An antibody Fv against a Paraburkholderia PAAR domain-containing protein

Target sequence: MRRRIAVVGDTLDGGGEILAGDQGTGFRAHGHVAALIGSKAYCSVCESTGVIAKAGGPHRPVYGGSREIALDGDIVCCNCSTPRRVVATLAGETWHDDLAERQDGKAVAKPKAS

Starting antibody: VH: QVQLQESGPGLVKPSETLSLTCTVSGGSVSDDDYFWGWIRQPPGKGLEWIGSINHGENAYYNPSLKSRVTISVDTSKNQFSLKMNSMTAADTAVYYCARVGVVERRRRRRRSANAFAYWGQGTLVTVSS VL: QSALTQPPSVSGAPGQRVAISCTGSSANIDKDAFIHWYQQLPRTAPKLLIYGKDERASGVPDRFSGSQSGTSASLVITGLQPEDEADYFCQSRLKDGQLKVFGTGTKVTVL

Backbone model:
């Protein structure tokens, strides 16, 4: 499935936002720093900070060799009874296929075949 | 009050698939506010989370078990189920189903809680040749 | 080493105070995760005791209290009663956000 890249400042369903964190210099989309799997997001429902984790297909864009970028609909594991979802709206036309097959040494050459 | 009841075989042969069902009463597996989980406890040992699912079929699994575990929901029977392939003697345990989520008396202002709020009574599954 | 470590046992006479520690590895445990507590009476299912650091579940006496600082928590039982003899487990999650982990468990013995 093609899903928008998540960035710092993107919202959560139910309220809250992805936080600026220890990403350092990160990949930017439409002037926003891309959010990583493992980054923090504030959930306004439980008023606490959660961790972004994968949902849906496992494939993610890679930055810096091994850092995986979060996508629209990834979960935020906060203290709510159900995880919140990232609502990615800020990255414009920056899409990724979460079922794309990973290829060694191709962090910048995706997709080549289809 | 929500009640959960495990059902399934108490004896499984090595390499076979365990299949357990949890029947929910006094509540609905379709409630979007909750997940429905499986936890196991080997005799004399601690508790291990296996996985959790909501009615939308969003499932999360313990990475150490993920390759052989499937959790599913049957909303028409108000049930959720566990399948675990390739059972071994190390999988002998009491298996519990549970609801993830606490009913908040203080509403949504300060807390929503992801604890295992209600548990079934457990079912012993022995893996023996 | 386990991600959430508890003492194997604690004991006290009726009416006394006991405390159970739950020590989370700062390398593995999410510092923003709330720690929950469960009571397991002999040959019964666990029962939610304390959730969200310090909130008592319905029906839990006020002699049970919880607290949390960072990745470590404490369960305190005051006015210890014979029926409090049970195993007690804390629970949190790893930094990956997905793996739910239970503490190693503490047996409370009433002397």
């Amino acid at each position: 499935m093609r899903r928008r890249i998540a960035v710092v400042g993107d919202t959560l369903d139910g309220g809250g936002e992805i936080l600026a964190g220890d990403q350092g210099t990160g990949f930017r989309a439409h002037g926003h720093v891309a959010a990583l799997i493992g980054s923090k997001a504030y959930c306004s429902v439980c008023e606490s900070t959660g961790v972004i984790a994968k949902a849906g297909g496992p494939h993610r864009p890679v930055y810096g060799g091994s850092r995986e970028i979060a996508l629209d609909g990834d979960i935020v594991c906060c203290n709510c009874s159900t995880p919140r979802r990232v609502v990615a709206t800020l990255a414009g036309e920056t899409w990724h296929d979460d079922l794309a097959e990973r290829q060694d040494g191709k962090a910048v050459a995706k997709p080549k075949a289809s | 009050q929500v009640q959960l009841q495990e059902s399934g075989p108490g004896l499984v042969k090595p390499s076979e698939t365990l299949s357990l069902t949890c029947t929910v009463s006094g509540g609905s597996v379709s409630d979007d506010d909750y997940f429905w989980g499986w936890i196991r406890q080997p005799p004399g040992k601690g508790l291990e989370w296996i996985g959790s699912i909501n009615h939308g079929e969003n499932a999360y699994y313990n990475p150490s078990l993920k390759s052989r575990v499937t959790i599913s929901v049957d909303t028409s029977k108000n049930q959720f189920s566990l399948k675990m392939n390739s059972m071994t003697a190390a999988d002998t345990a009491v298996y519990y189903c549970a609801r993830v989520g606490v009913v908040e008396r203080r509403r949504r202002r300060r807390r929503s809680a992801n604890a295992f709020a209600y548990w079934g009574q457990g079912t012993l599954v022995t893996v023996s040749s | 080493q386990s991600a959430l470590t508890q003492p194997p046992s604690v004991s006290g006479a009726p009416g006394q105070r006991v405390a159970i520690s739950c020590t989370g590895s700062s390398a593995n445990i999410d510092k923003d995760a709330f720690i929950h507590w469960y009571q397991q009476l002999p040959r019964t299912a666990p029962k939610l005791l304390i959730y969200g650091k310090d909130e008592r579940a319905s029906g839990v006496p006020d002699r049970f209290s919880g607290s949390q600082s960072g990745t470590s928590a404490s369960l305190v039982i005051t006015g210890l009663q014979p029926e409090d003899e049970a195993d007690y487990f804390c629970q949190s999650r790893l930094k990956d956000g997905q793996l739910k982990v239970f503490g190693t468990g503490t047996k409370v013995t009433v002397l």

The site is a patch of strands and loops, comprising mainly the target's Lys40, the stretch from Ser44 to Ala53, and a cysteine-rich segment from Ile75 to Pro83. Antibody residues carry the prefix HC or LC for the heavy or light chain, and all others belong to the target. Numbering runs sequentially along each chain and follows no antibody scheme. Every structure and binding change here is a computer prediction, with no measurement behind it. Each design is compared with the parent sequence, the best one found up to that point.

The first design combines HC Y60I, LC F34H and LC G97V. HC Tyr60 rests on Ile75, and LC Gly97 grazes Val51 and Cys77. LC Phe34 lies against Ser48 and Asn79, with a hydrogen bond from its backbone to the latter. The result is a large predicted loss, with no reliable bound structure. Changing two aromatic side chains while adding bulk at a glycine may disturb the fit, but the effects cannot be separated.

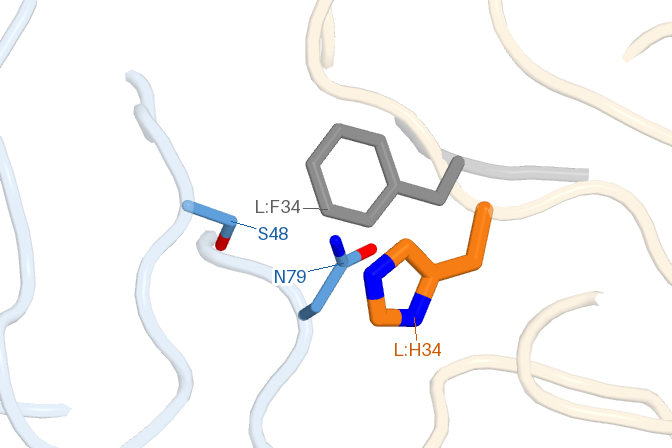
LC F34H beside Ser48 and Asn79, with the old side chain gray, the new one orange and the target's residues blue. Throughout, dashed lines are the polar contacts of just the one model drawn; the text goes by what most predictions agree on, which may be fewer bonds.

LC F34L on its own replaces the ring that lies against Ser48 and Asn79. A predicted loss follows. The leucine keeps the backbone hydrogen bond and still touches Asn79, but the packing on Ser48 is gone. A broad, flat ring probably spans these neighbors better than a shorter, branched chain.

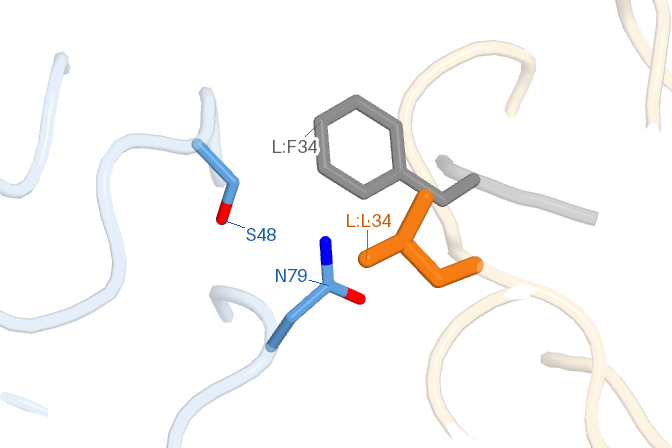
LC F34L with the target's Ser48 and Asn79.

Next come HC F35I, HC S112N and HC A113K. HC Phe35 covers Thr82 and Pro83, HC Ser112 touches Cys80 and hydrogen-bonds to the Ser81 backbone, and HC Ala113 sits at the edge of Asn79, Cys80 and Ser81. Together they bring a large predicted loss, and the model cannot place the antibody with confidence. Larger polar side chains may sit poorly so near the target's backbone, though removing the ring could matter as much.

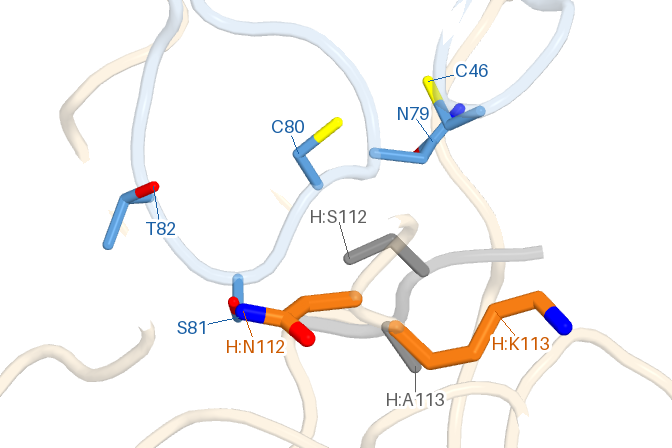
HC S112N and HC A113K laid onto the parent pose, near Cys46 and Asn79 through Thr82.

Another design carries HC Y60F, HC G101D and HC R110L. In the parent sequence, HC Tyr60 meets Ile75, HC Gly101 brushes Ser81, and HC Arg110 forms a salt bridge with Glu47. The predicted loss is large, and the binding geometry is uncertain. An aspartate placed where there was no side chain could crowd the interface or bury a charge, but the lost hydroxyl and salt bridge are also candidates.

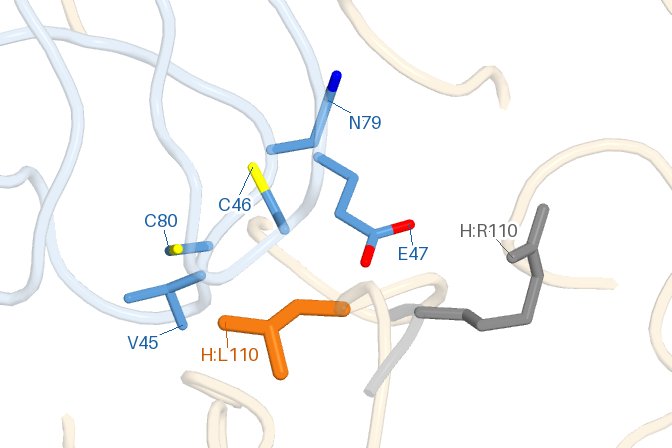
HC R110L laid onto the parent pose, with Val45, Cys46, Glu47, Asn79 and Cys80.

HC R110M, HC A113M and LC G97P are then tried together. They replace the arginine paired with Glu47, the alanine beside Asn79 through Ser81, and the glycine near Val51 and Cys77. This design gives a predicted gain and becomes the parent sequence. HC Met110 now lies on Val45, HC Met113 reaches Cys46, and LC Pro97 presses on Cys77, while HC Phe35 eases off Pro83. The new nonpolar contacts plausibly outweigh the lost salt bridge, and proline may also steady its loop. No single swap can take the credit, but a salt bridge from HC position 110 is evidently dispensable in this setting.

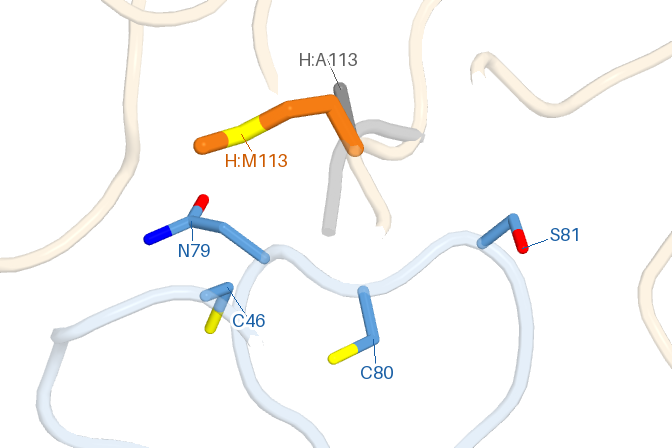
HC A113M, with the old antibody laid onto the new pose, beside Cys46, Asn79, Cys80 and Ser81.

LC D32G removes an aspartate that pairs with Lys40, packs against Thr49 and hydrogen-bonds through its backbone to Asn79. The swap causes a large predicted loss and leaves no dependable pose. Glycine offers neither charge nor side-chain packing, and its flexibility may also loosen the backbone that meets Asn79.

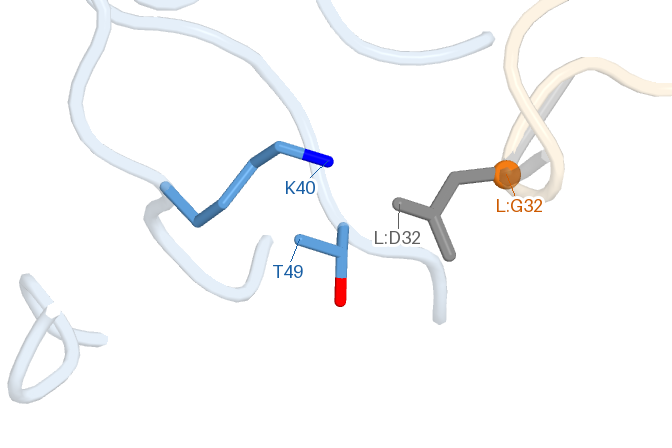
LC D32G laid onto the parent pose, with Lys40 and Thr49.

HC Y34H alters a tyrosine that only skims Thr82. The outcome is a predicted gain, and the swap joins the parent sequence. The histidine itself makes just faint contact with Ser81 and Thr82, and the larger changes lie in the third HC loop. HC Val100 settles on Ser81, and HC Arg106 and HC Arg107 form salt bridges with Glu47. HC Ser112 gives up its packing on Cys80 and its side-chain bond to the Ser81 backbone. The smaller ring may let that loop shift, since its own contacts do not explain the gain.

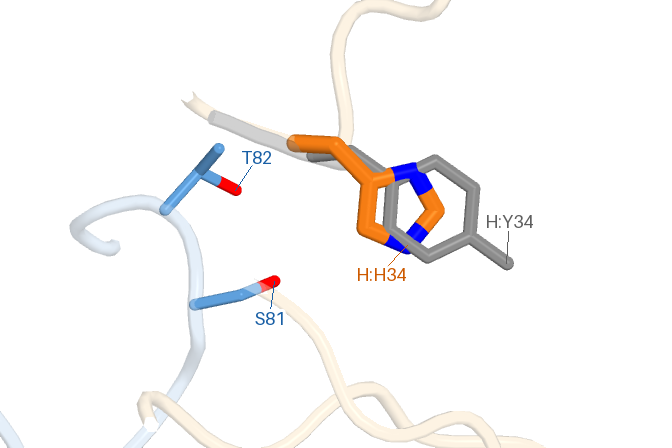
HC Y34H next to Ser81 and Thr82.

The following design joins HC D32S, HC N114W and LC D32T. HC Asp32 hardly reaches Thr82, HC Asn114 packs on Asn79 and shares a backbone hydrogen bond with it, and LC Asp32 contacts Lys40, Thr49 and Asn79. A large predicted loss results, without a trustworthy complex. Tryptophan may be too bulky beside Asn79. Threonine, like glycine before it, also removes the charge at LC position 32, which might be enough in itself.

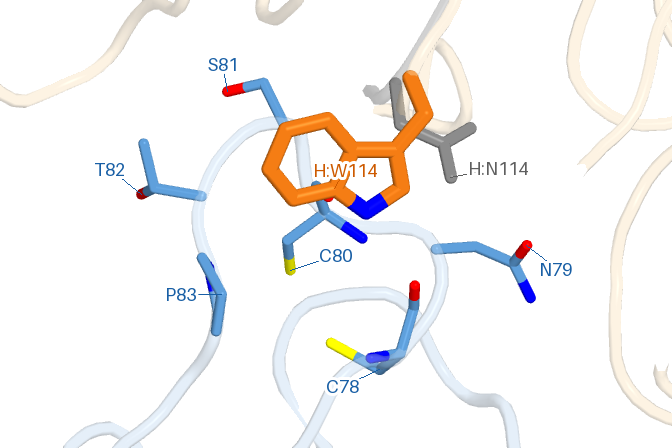
HC N114W laid onto the parent pose, alongside Cys78 through Pro83.

HC Y60L changes a tyrosine that by now touches Ile75 only lightly. The model returns a large predicted loss and no convincing placement. So slight a contact does not account for this, and the tyrosine may instead support the antibody's own structure. The designs with isoleucine or phenylalanine here also fare badly, although both carry other swaps.

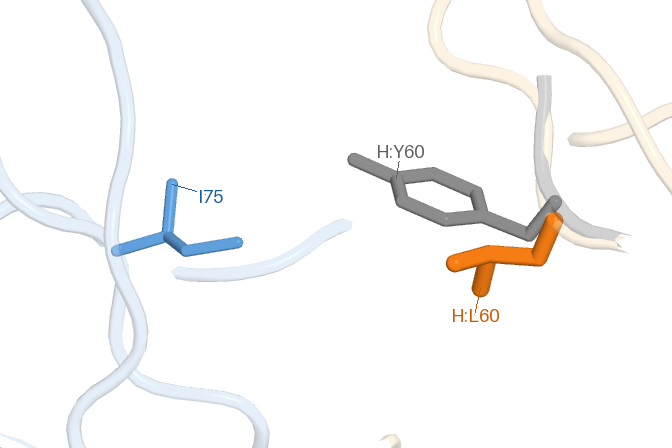
HC Y60L laid onto the parent pose, near Ile75.

HC R107S, HC N114T and LC R93K make up the next design. HC Arg107 pairs with Glu47, and HC Asn114 lies against Asn79. LC Arg93 hydrogen-bonds to the backbone of Cys77 and Cys78, and also to Asn79. Here the predicted loss is large, with the pose unresolved. Lysine keeps the charge of arginine but lacks its flat, branched array of hydrogen-bond donors. That may contribute, though either HC swap could also be responsible.

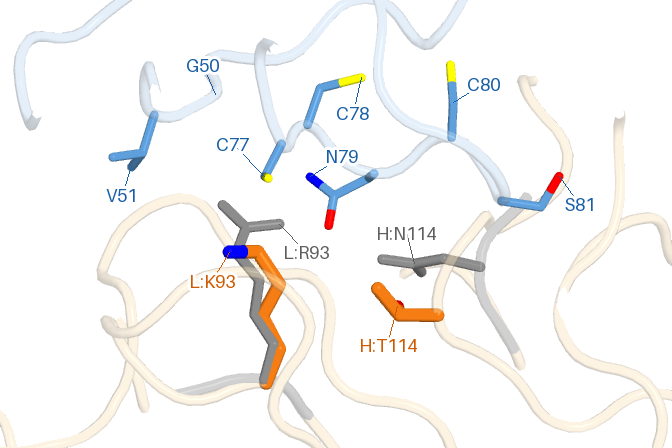
LC R93K and HC N114T laid onto the parent pose, with Gly50, Val51 and Cys77 through Ser81.

LC D30S replaces the other aspartate that forms a salt bridge with Lys40. This swap leads to a large predicted loss, and no firm binding mode emerges. Serine is polar but shorter and uncharged, which suggests that Lys40 is best met by both LC carboxylates together.

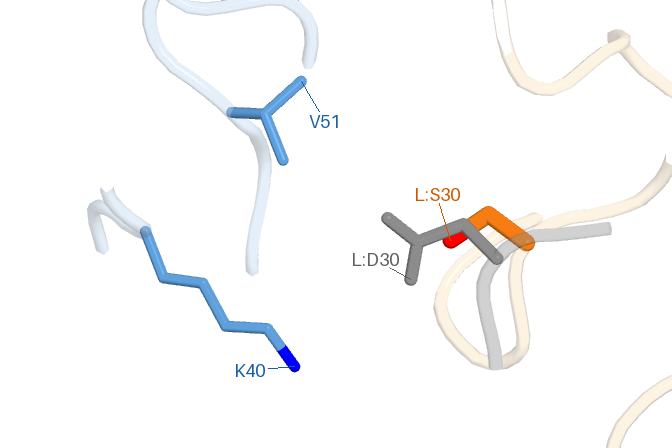
LC D30S with the target's Lys40 and Val51.

HC M113H exchanges the methionine that lies against Cys46 and Asn79. A large predicted loss ensues, leaving the antibody's position in doubt. A flexible, nonpolar chain can probably mold itself to this spot where a rigid, polar ring cannot. The earlier loss with lysine fits that reading, as does the tolerance of small, nonpolar alanine at the start.

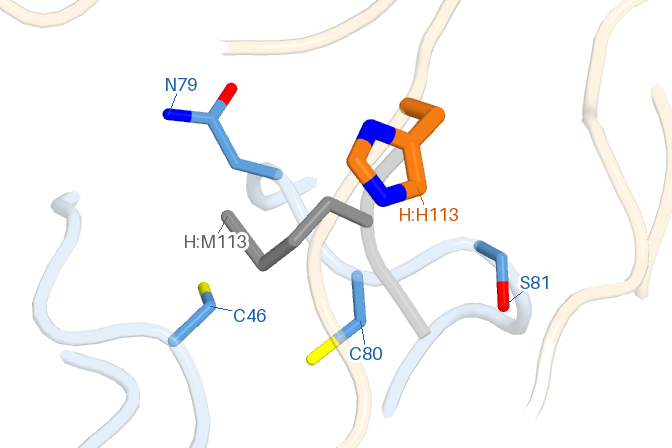
HC M113H among Cys46, Asn79, Cys80 and Ser81.

HC D33N, HC F35W and LC F34I are introduced together. HC Asp33 hydrogen-bonds through its backbone to Ser81, HC Phe35 lies loosely along Ser81 through Pro83, and LC Phe34 covers Ser48 and Asn79. The combination produces a large predicted loss with no credible pose. Isoleucine may share the shortcoming of leucine at LC position 34, but the bigger HC ring and the lost charge could add to it.

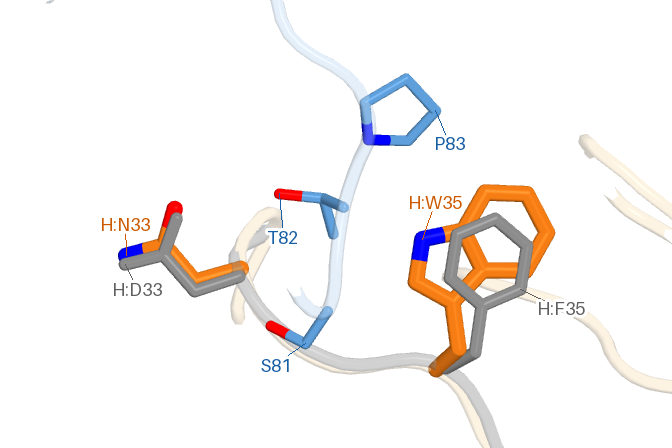
HC D33N and HC F35W laid onto the parent pose, beside Ser81, Thr82 and Pro83.

LC R93N shortens the side chain that bonds to Asn79 and to the backbone of Cys77 and Cys78. It shows a large predicted loss, and the complex is again poorly defined. Asparagine can donate hydrogen bonds but probably cannot reach the same partners. Together with the lysine design, this suggests that both the length and the head group of arginine matter.

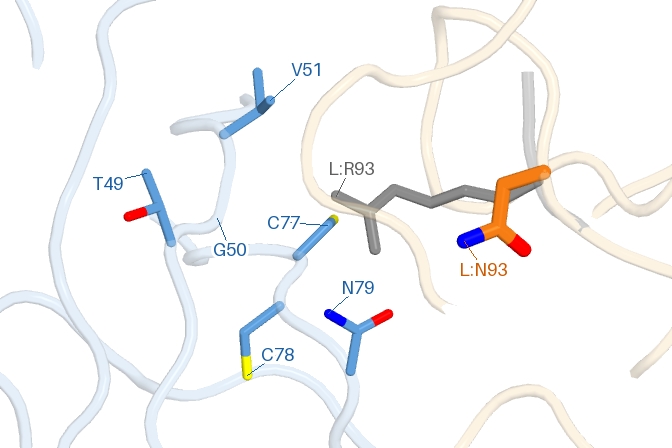
LC R93N laid onto the parent pose, with Thr49 through Val51 and Cys77 through Asn79.

The best design overall carries HC Y34H, HC R110M, HC A113M and LC G97P. It shows a predicted gain over the starting antibody, and its interface is modelled with confidence.

Final antibody: VH: QVQLQESGPGLVKPSETLSLTCTVSGGSVSDDDHFWGWIRQPPGKGLEWIGSINHGENAYYNPSLKSRVTISVDTSKNQFSLKMNSMTAADTAVYYCARVGVVERRRRRMRSMNAFAYWGQGTLVTVSS VL: QSALTQPPSVSGAPGQRVAISCTGSSANIDKDAFIHWYQQLPRTAPKLLIYGKDERASGVPDRFSGSQSGTSASLVITGLQPEDEADYFCQSRLKDPQLKVFGTGTKVTVL

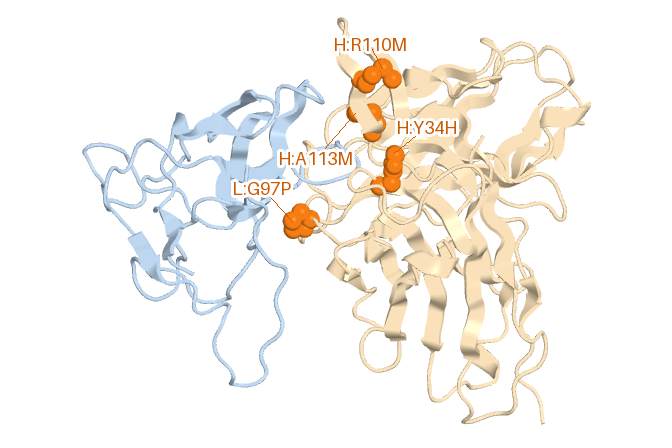
The whole final complex, with the target pale blue, the antibody pale orange and the side chains that differ from the start as orange spheres.

The predictions favor a binder that surrounds Asn79 and hydrogen-bonds along the segment from Cys77 to Ser81. Arginine at LC 93 reaches that backbone, phenylalanine at LC 34 spans Ser48 and Asn79, and HC Asp33, HC Ser112 and HC Asn114 add backbone bonds. On either side, the favored design meets charge with opposite charge, placing aspartates at LC 30 and 32 against Lys40 and arginines at HC 106 and 107 against Glu47.

Nonpolar packing completes the fit, with methionine at HC 113 on Cys46 and proline at LC 97 on Val51 and Cys77, although these arrive together with methionine at HC 110. Histidine at HC 34 and tyrosine at HC 60 are preferred for reasons their own contacts leave unclear. The predictions argue against neutralizing either LC aspartate, shortening LC Arg93, replacing LC Phe34 or HC Tyr60 with an aliphatic chain, or putting a polar ring at HC 113.